Sequence changes in a minibinder against a lysozyme inhibitor

The starting design is a 64-residue minibinder that lays an N-terminal loop and two helices against its target, a lysozyme inhibitor from Gammaproteobacteria. All structures and binding outcomes described here are computed predictions rather than measurements.

Target sequence: MKYLSGFLLLLAFSRASWAGCDEVTSQCLVIDGQEERSESCEIAICANMNDYIVDVSLENGGTIFMRQDNQLQLIRVNGKQGIFIRPSPEKRDQTCYAMADKSLTYCLPDAVL

Starting design: MKSILEGASLEFIIAVYYNRVKEVLFELKQNPDEENIEYAIEKYELYAEQLKYNIEAYKKRVAQ

Predicted structure:
Amino acid sequence: MKYLSGFLLLLAFSRASWAGCDEVTSQCLVIDGQEERSESCEIAICANMNDYIVDVSLENGGTIFMRQDNQLQLIRVNGKQGIFIRPSPEKRDQTCYAMADKSLTYCLPDAVL
Amino acid sequence: MKSILEGASLEFIIAVYYNRVKEVLFELKQNPDEENIEYAIEKYELYAEQLKYNIEAYKKRVAQ
């Protein structure tokens, strides 16, 4: 016997440890100064209502690791401190992370996230 | 090209979109200039619409 309750729905979401992990192979953009290229990349995402992990390995050895919770966001690009970066207007269908000095940016297509 | 959400549970899909909303808000907090506000509103509306759609689907499943 089941009935819908907004309270019960919220409790179910807030108490899940990991809702899951999944991975996909895609094409990621690499922006290095004025040069731009596409590389094959493997994107792994784990998520629940409290924690989110994005872990990306690019074909030529580049990496993104992003972890966030309700308080903090950690971003590493190639193992070093990174930042979330707003994509240029023509790349609004991408989600991008860059090294802190913005010398190197990697972008994932929103369609796979 | 396939999405990580294709075939995923409703719980995972909801968690992903919820966290994508949070990710955009983290960026806005760090850089609250006018262009980033416009970007954040655009992404928030997109992700929140997907979140709402999937929560409604979840509510239907629970109501069975």
């Amino acid at each position: 016997m089941k009935y819908l309750s907004g309270f019960l729905l919220l409790l179910a979401f807030s108490r899940a440890s990991w809702a899951g992990c999944d991975e996909v192979t895609s094409q990621c953009l690499v922006i290095d100064g004025q040069e731009e290229r596409s590389e094959s990349c493997e994107i792994a995402i784990c998520a629940n209502m409290n924690d989110y992990i994005v872990d990306v390995s690019l074909e030529n050895g580049g990496t993104i690791f992003m972890r966030q919770d309700n308080q903090l966001q950690l971003i590493r690009v190639n193992g070093k401190q990174g930042i979330f970066i707003r994509p240029s207007p023509e790349k609004r269908d991408q989600t991008c992370y860059a090294m802190a000095d913005k010398s190197l940016t990697y972008c994932l297509p929103d369609a796979v996230l | 090209m396939k999405s990580i959400l294709e075939g995923a549970s409703l719980e995972f899909i909801i968690a992903v979109y919820y966290n994508r909303v949070k990710e955009v808000l983290f960026e806005l907090k760090q850089n609250p200039d006018e262009e980033n506000i416009e970007y954040a509103i655009e992404k928030y509306e997109l992700y929140a619409e997907q979140l709402k759609y999937n929560i409604e689907a979840y509510k239907k499943r629970v109501a069975q």

In the binder's loop, I4 rests against target V24 and I45 and forms a backbone hydrogen bond with target V112. Along helix 1, F12 covers a patch around target I45, R20 pairs with target D110, and F26 lies against target L72. Helix 2 meets target R86 and R92. Changes always refer to the binder, and each candidate is compared with the working design, the best so far.

With F12A+K22A, predicted binding goes down. Binder F12 spans target A19 to D22 and I45 to A47, whereas alanine holds no lasting contact. Binder K22 also gives up its hydrogen bond to target N70. Either loss could be responsible, and the pair is dropped.

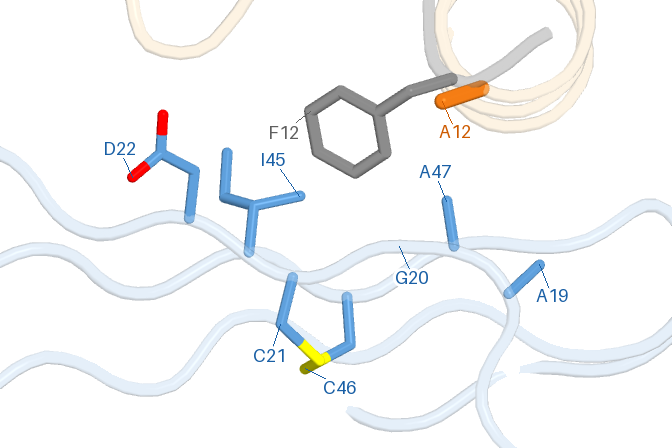
F12A beside target G20, D22, I45 and A47, with the old side chain gray, the new one orange and target residues blue. Throughout, dashed lines are the polar contacts of just the one model drawn; the discussion ignores those that don't recur across predictions.

Y18F makes no appreciable difference to modelled binding. Both rings rest on target M49 from helix 1, suggesting that this contact does not need the tyrosine hydroxyl. The starting sequence remains the working design.

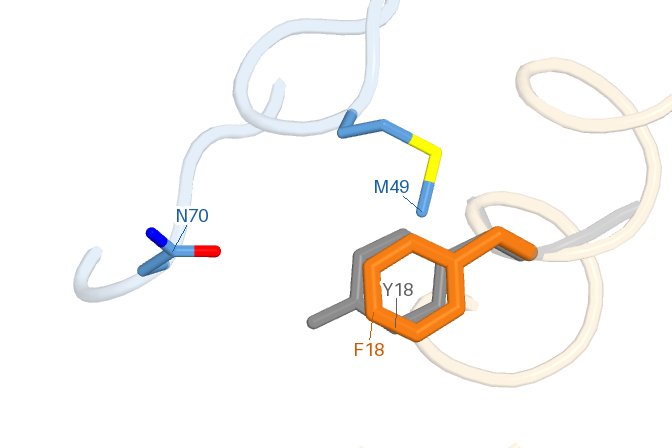
Y18F with target M49 and N70.

When Q50L is introduced, binding rises in the model. Neither side chain at this helix 2 position touches the target consistently. Elsewhere, binder M1 gains contact with target A111, and binder S3 and Y17 hydrogen-bond to the backbone of target V112 and L113, respectively, although binder I4 leaves target L113. Leucine favors helices, so the benefit may be indirect. Q50L is carried forward.

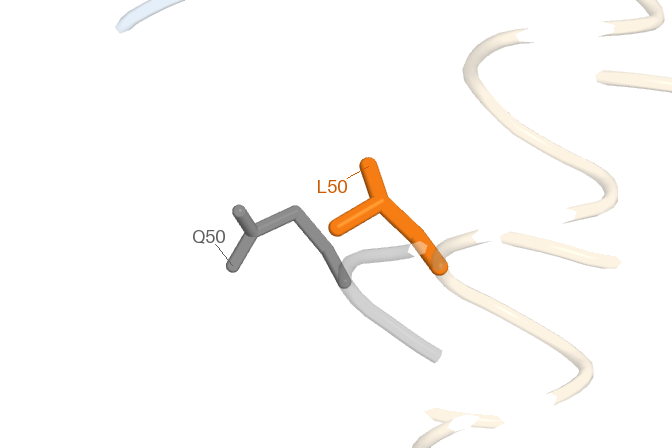
Q50L, with no target residue near enough to draw.

In terms of predicted binding, the E27F+Y39W candidate is improved. On helix 1, E27 touches only target F84, while phenylalanine extends to target I85 and R86. On helix 2, tryptophan keeps the tyrosine's contacts with target F84, R86 and P87. Added ring surface plausibly suits this partly nonpolar patch, but the two contributions cannot be separated. Both changes join the working design.

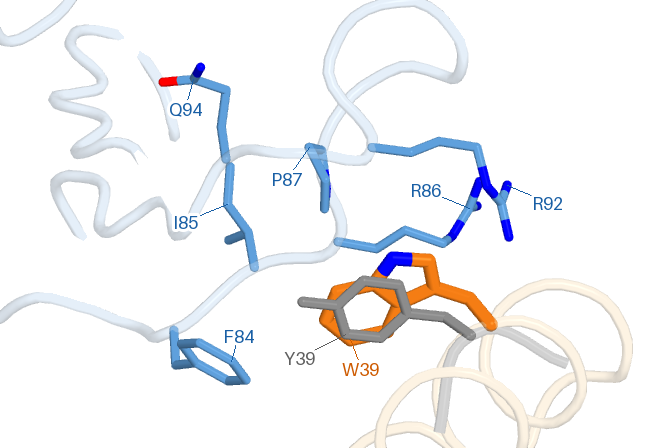
Y39W with target F84, R86, P87 and R92.

As for E35D, the binder is expected to bind about as well as before. The shorter acid on helix 2 loses the salt bridge to target R86 and only grazes that residue, so this bridge appears dispensable. The change is not kept.

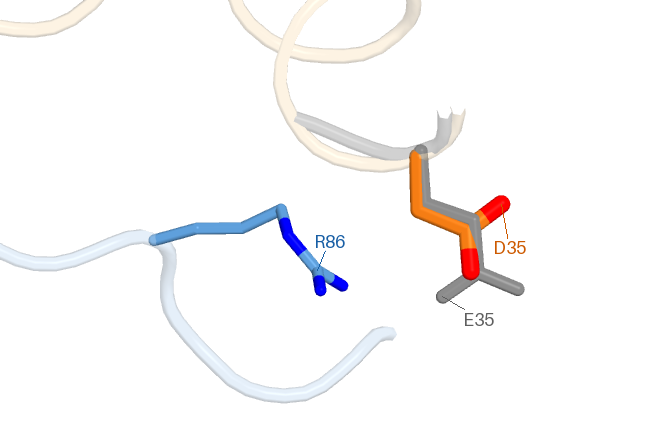
E35D with target R86.

The computed consequence of E38D is preserved binding. Neither acid has a persistent target partner from this helix 2 site, and the charge is the same. The working design retains E38.

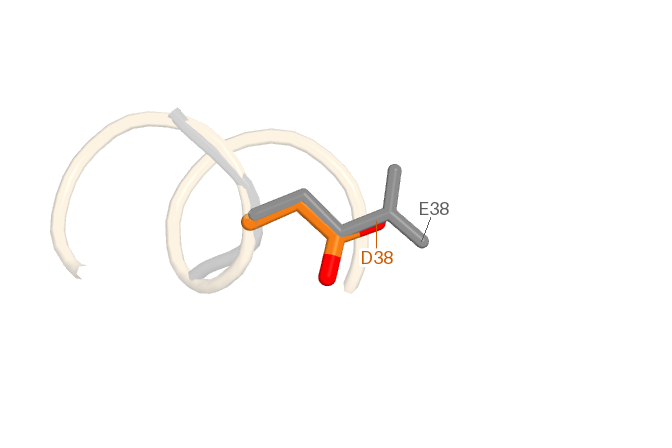
E38D, with no target residue within drawing range.

With K59E, predicted binding stays level. The charge reversal lies late in helix 2, where neither side chain engages the target. Binder I4 regains contact with target L113 without evident benefit, and the change is set aside.

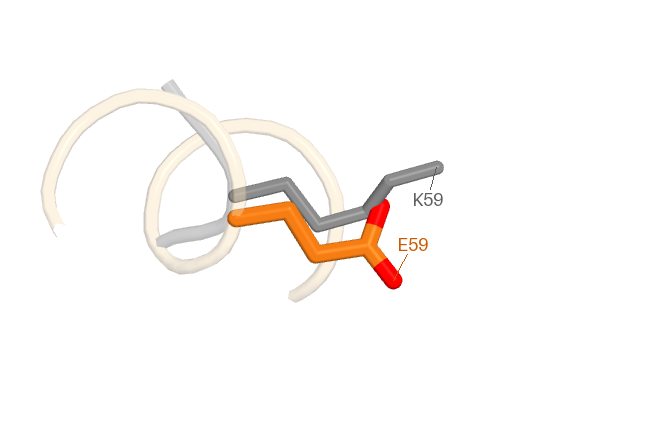
K59E, with no target residue close enough to show.

E23Q+N36D leaves modelled binding essentially as it was. On helix 1, glutamine loses contact with target M66 but keeps the packing against target F84 and the hydrogen bond to target Y97, which evidently needs no charge. On helix 2, aspartate turns a hydrogen bond with target R86 into a salt bridge. Binder D33 also pairs with that arginine while binder F27 loses it, so gains and losses may cancel. Neither change is adopted.

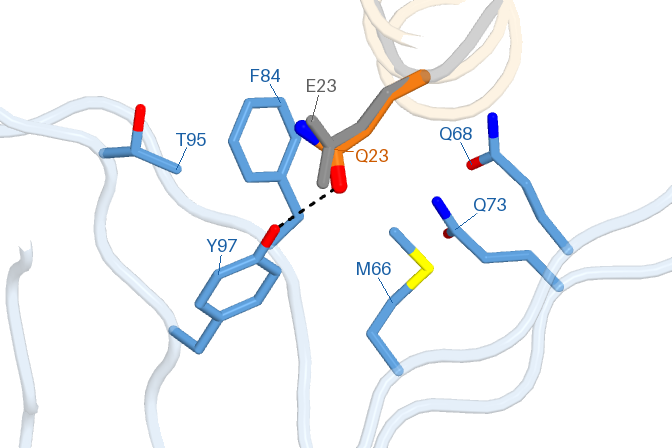
E23Q with target M66, F84 and Y97.

When I14L is introduced, binding drops sharply in the model. In the working design, I14 on helix 1 sits against target M49, a contact leucine does not maintain. Binder K52 and I55 meet that methionine instead, and binder M1 and S3 lose their hold on target V112. Because the two side chains differ only in branching, the result suggests that shape here influences how the whole binder seats. Isoleucine stays.

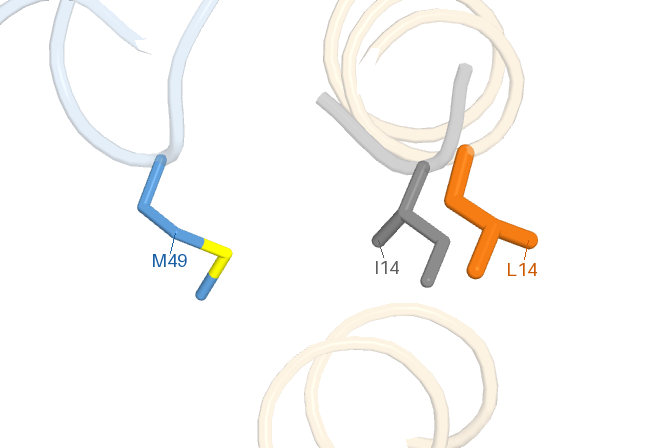
I14L with target M49.

In terms of predicted binding, the W39T candidate is unchanged. Threonine gives up target F84 and R86, keeps target P87 and adds target S88 and R92. Binder E34 forms a new salt bridge with target R86, which may compensate. A large ring thus seems optional here, although the working design keeps W39.

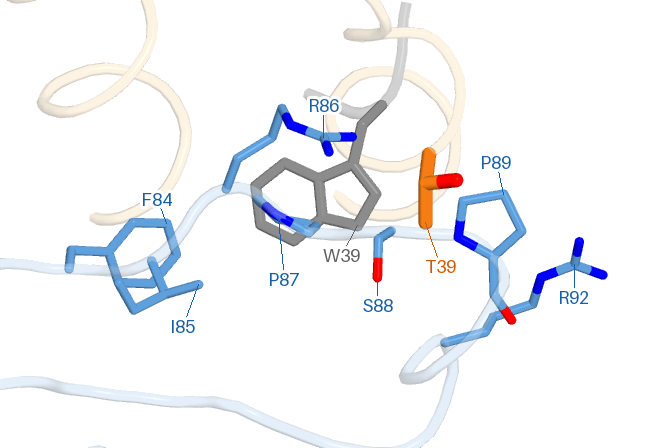
W39T with target F84, R86, P87, S88 and R92.

As for F12V+E35P, the binder is expected to bind less well. Valine only brushes target G20, where phenylalanine also covers target D22, I45 and A47. Proline removes a salt bridge to target R86, though binder E34 supplies another. Since E35D loses the same bridge harmlessly, the missing ring is a plausible cause, but an effect of proline on the helix cannot be excluded. The pair is discarded.

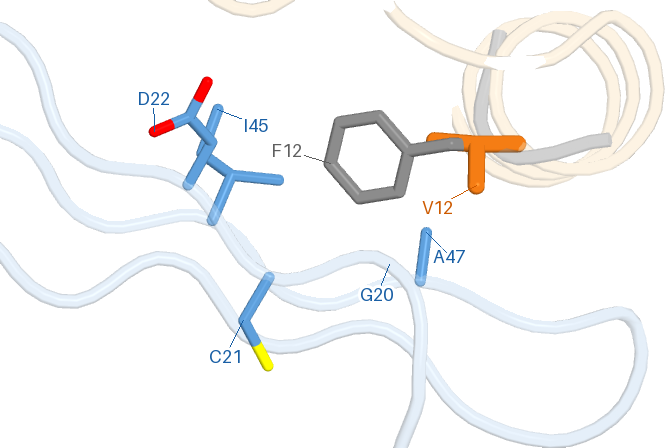
F12V with target G20, D22, I45 and A47.

The computed consequence of F26Y is similar binding. The ring stays against target Q68, L72 and Q73, and tyrosine adds hydrogen bonds to the backbone of target D69, Q71 and L72. These may only repay the cost of taking polar groups out of water. The working design retains F26.

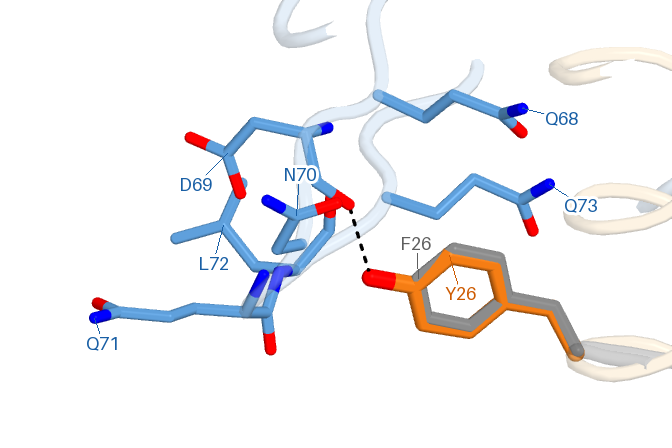
F26Y with target Q68 through Q73.

With N19G, predicted binding holds its level. Glycine on helix 1 loses the hydrogen bond to the backbone of target N48 and the contact with target Y52, but its own backbone still bonds to target Q68. Binder R20 now reaches target Y52, perhaps making up the difference. The change is not carried forward.

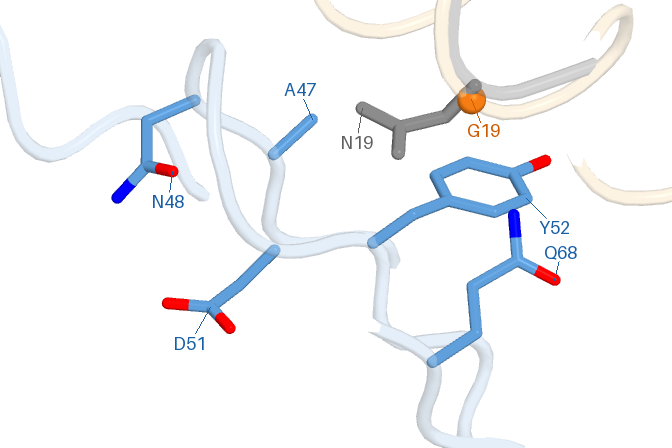
N19G with target N48, Y52 and Q68.

M1V has little effect on modelled binding. The binder's first residue trades target P109 and V112 for target A111, suggesting that the loop's tip can settle on either nonpolar surface. Methionine remains.

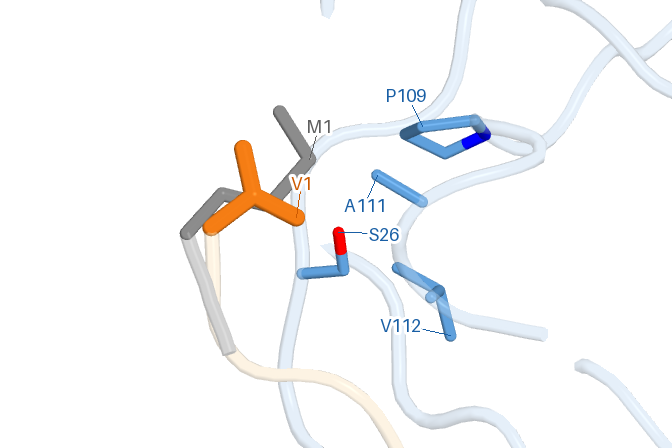
M1V with target P109, A111 and V112.

When E42Y is introduced, binding holds steady in the model. A salt bridge from helix 2 to target R92 gives way to packing against target R92 and D93 and a hydrogen bond to the latter. Binder W39 replaces binder K43 in bonding to the backbone of target R92. The exchange appears even and is not adopted.

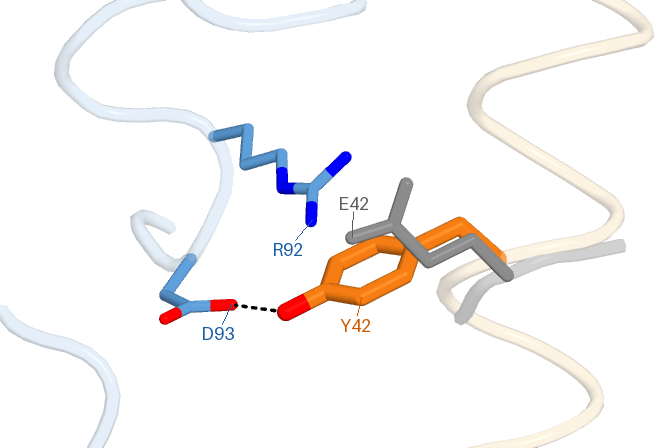
E42Y with target R92 and D93.

In terms of predicted binding, the N54Q candidate is improved. Neither amide on helix 2 makes lasting contact with the target. However, binder I4 and R20 both pick up target L113, and binder K43 gains a hydrogen bond to the backbone of target Q94. Glutamine suits helices better than asparagine and may steady the binder. N54Q enters the working design.

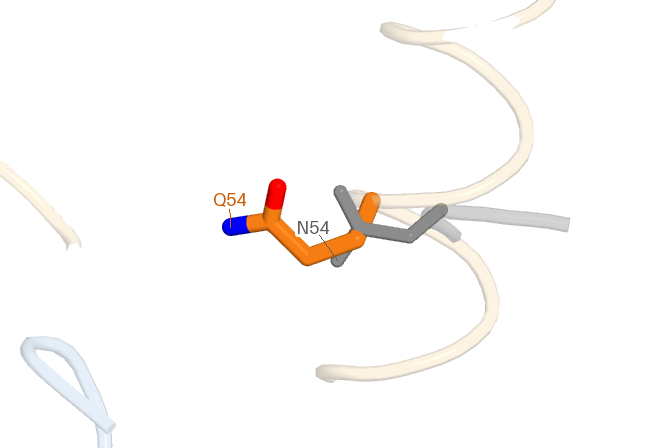
N54Q, with the old binder laid onto the new pose and no target residue near enough to draw.

As for F12M, the binder is expected to bind much as before. Methionine keeps target G20 and C21 but loses target D22, I45 and A47, while binder I4 gains target A44 and binder R20 bonds to the backbone of target D110. A long nonpolar side chain apparently can stand in for the ring, even with less coverage. The change is not kept.

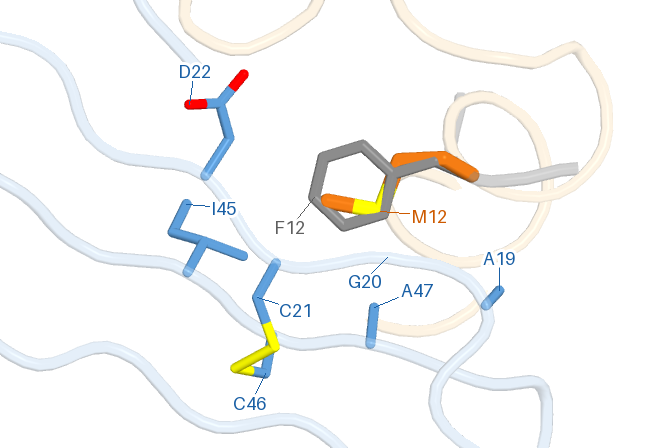
F12M with target G20, C21, D22, I45 and A47.

The best design overall carries E27F+Y39W+Q50L+N54Q. It is predicted to bind far better than the starting design, and its interface is modelled with confidence. In this complex, binder L50 does lie against target D110 and A111.

Final design: MKSILEGASLEFIIAVYYNRVKEVLFFLKQNPDEENIEWAIEKYELYAELLKYQIEAYKKRVAQ

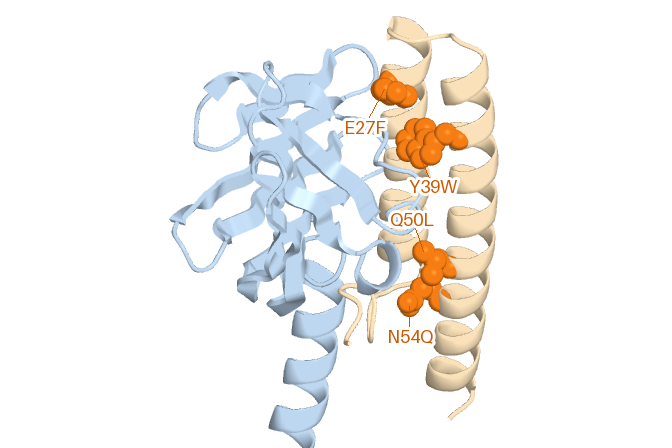
The final complex, with the target pale blue, the binder pale orange and side chains that differ from the start as orange spheres.

Against this target, the predictions favor a binder whose loop holds target V112 and L113 and whose first helix presents well-fitted nonpolar side chains. That means isoleucine at binder position 14, phenylalanine or methionine at 12, and either phenylalanine or tyrosine at 18 and 26. Binder F27 with W39 is favored over the patch from target F84 to P87, though threonine also serves at 39. Binder L50 and Q54 each help, possibly by supporting helix 2. Polar contacts complete the modelled interface: glutamate or glutamine at binder position 23 meets target Y97, and binder R20 and K43, neither of them varied, pair with target D110.

The predictions disfavor leucine at binder position 14 most strongly. They also argue against small side chains at 12, although that evidence comes only from paired changes. Extra hydrogen bonds from binder position 26 and rearranged salt bridges around target R86 and R92 bring no predicted gain.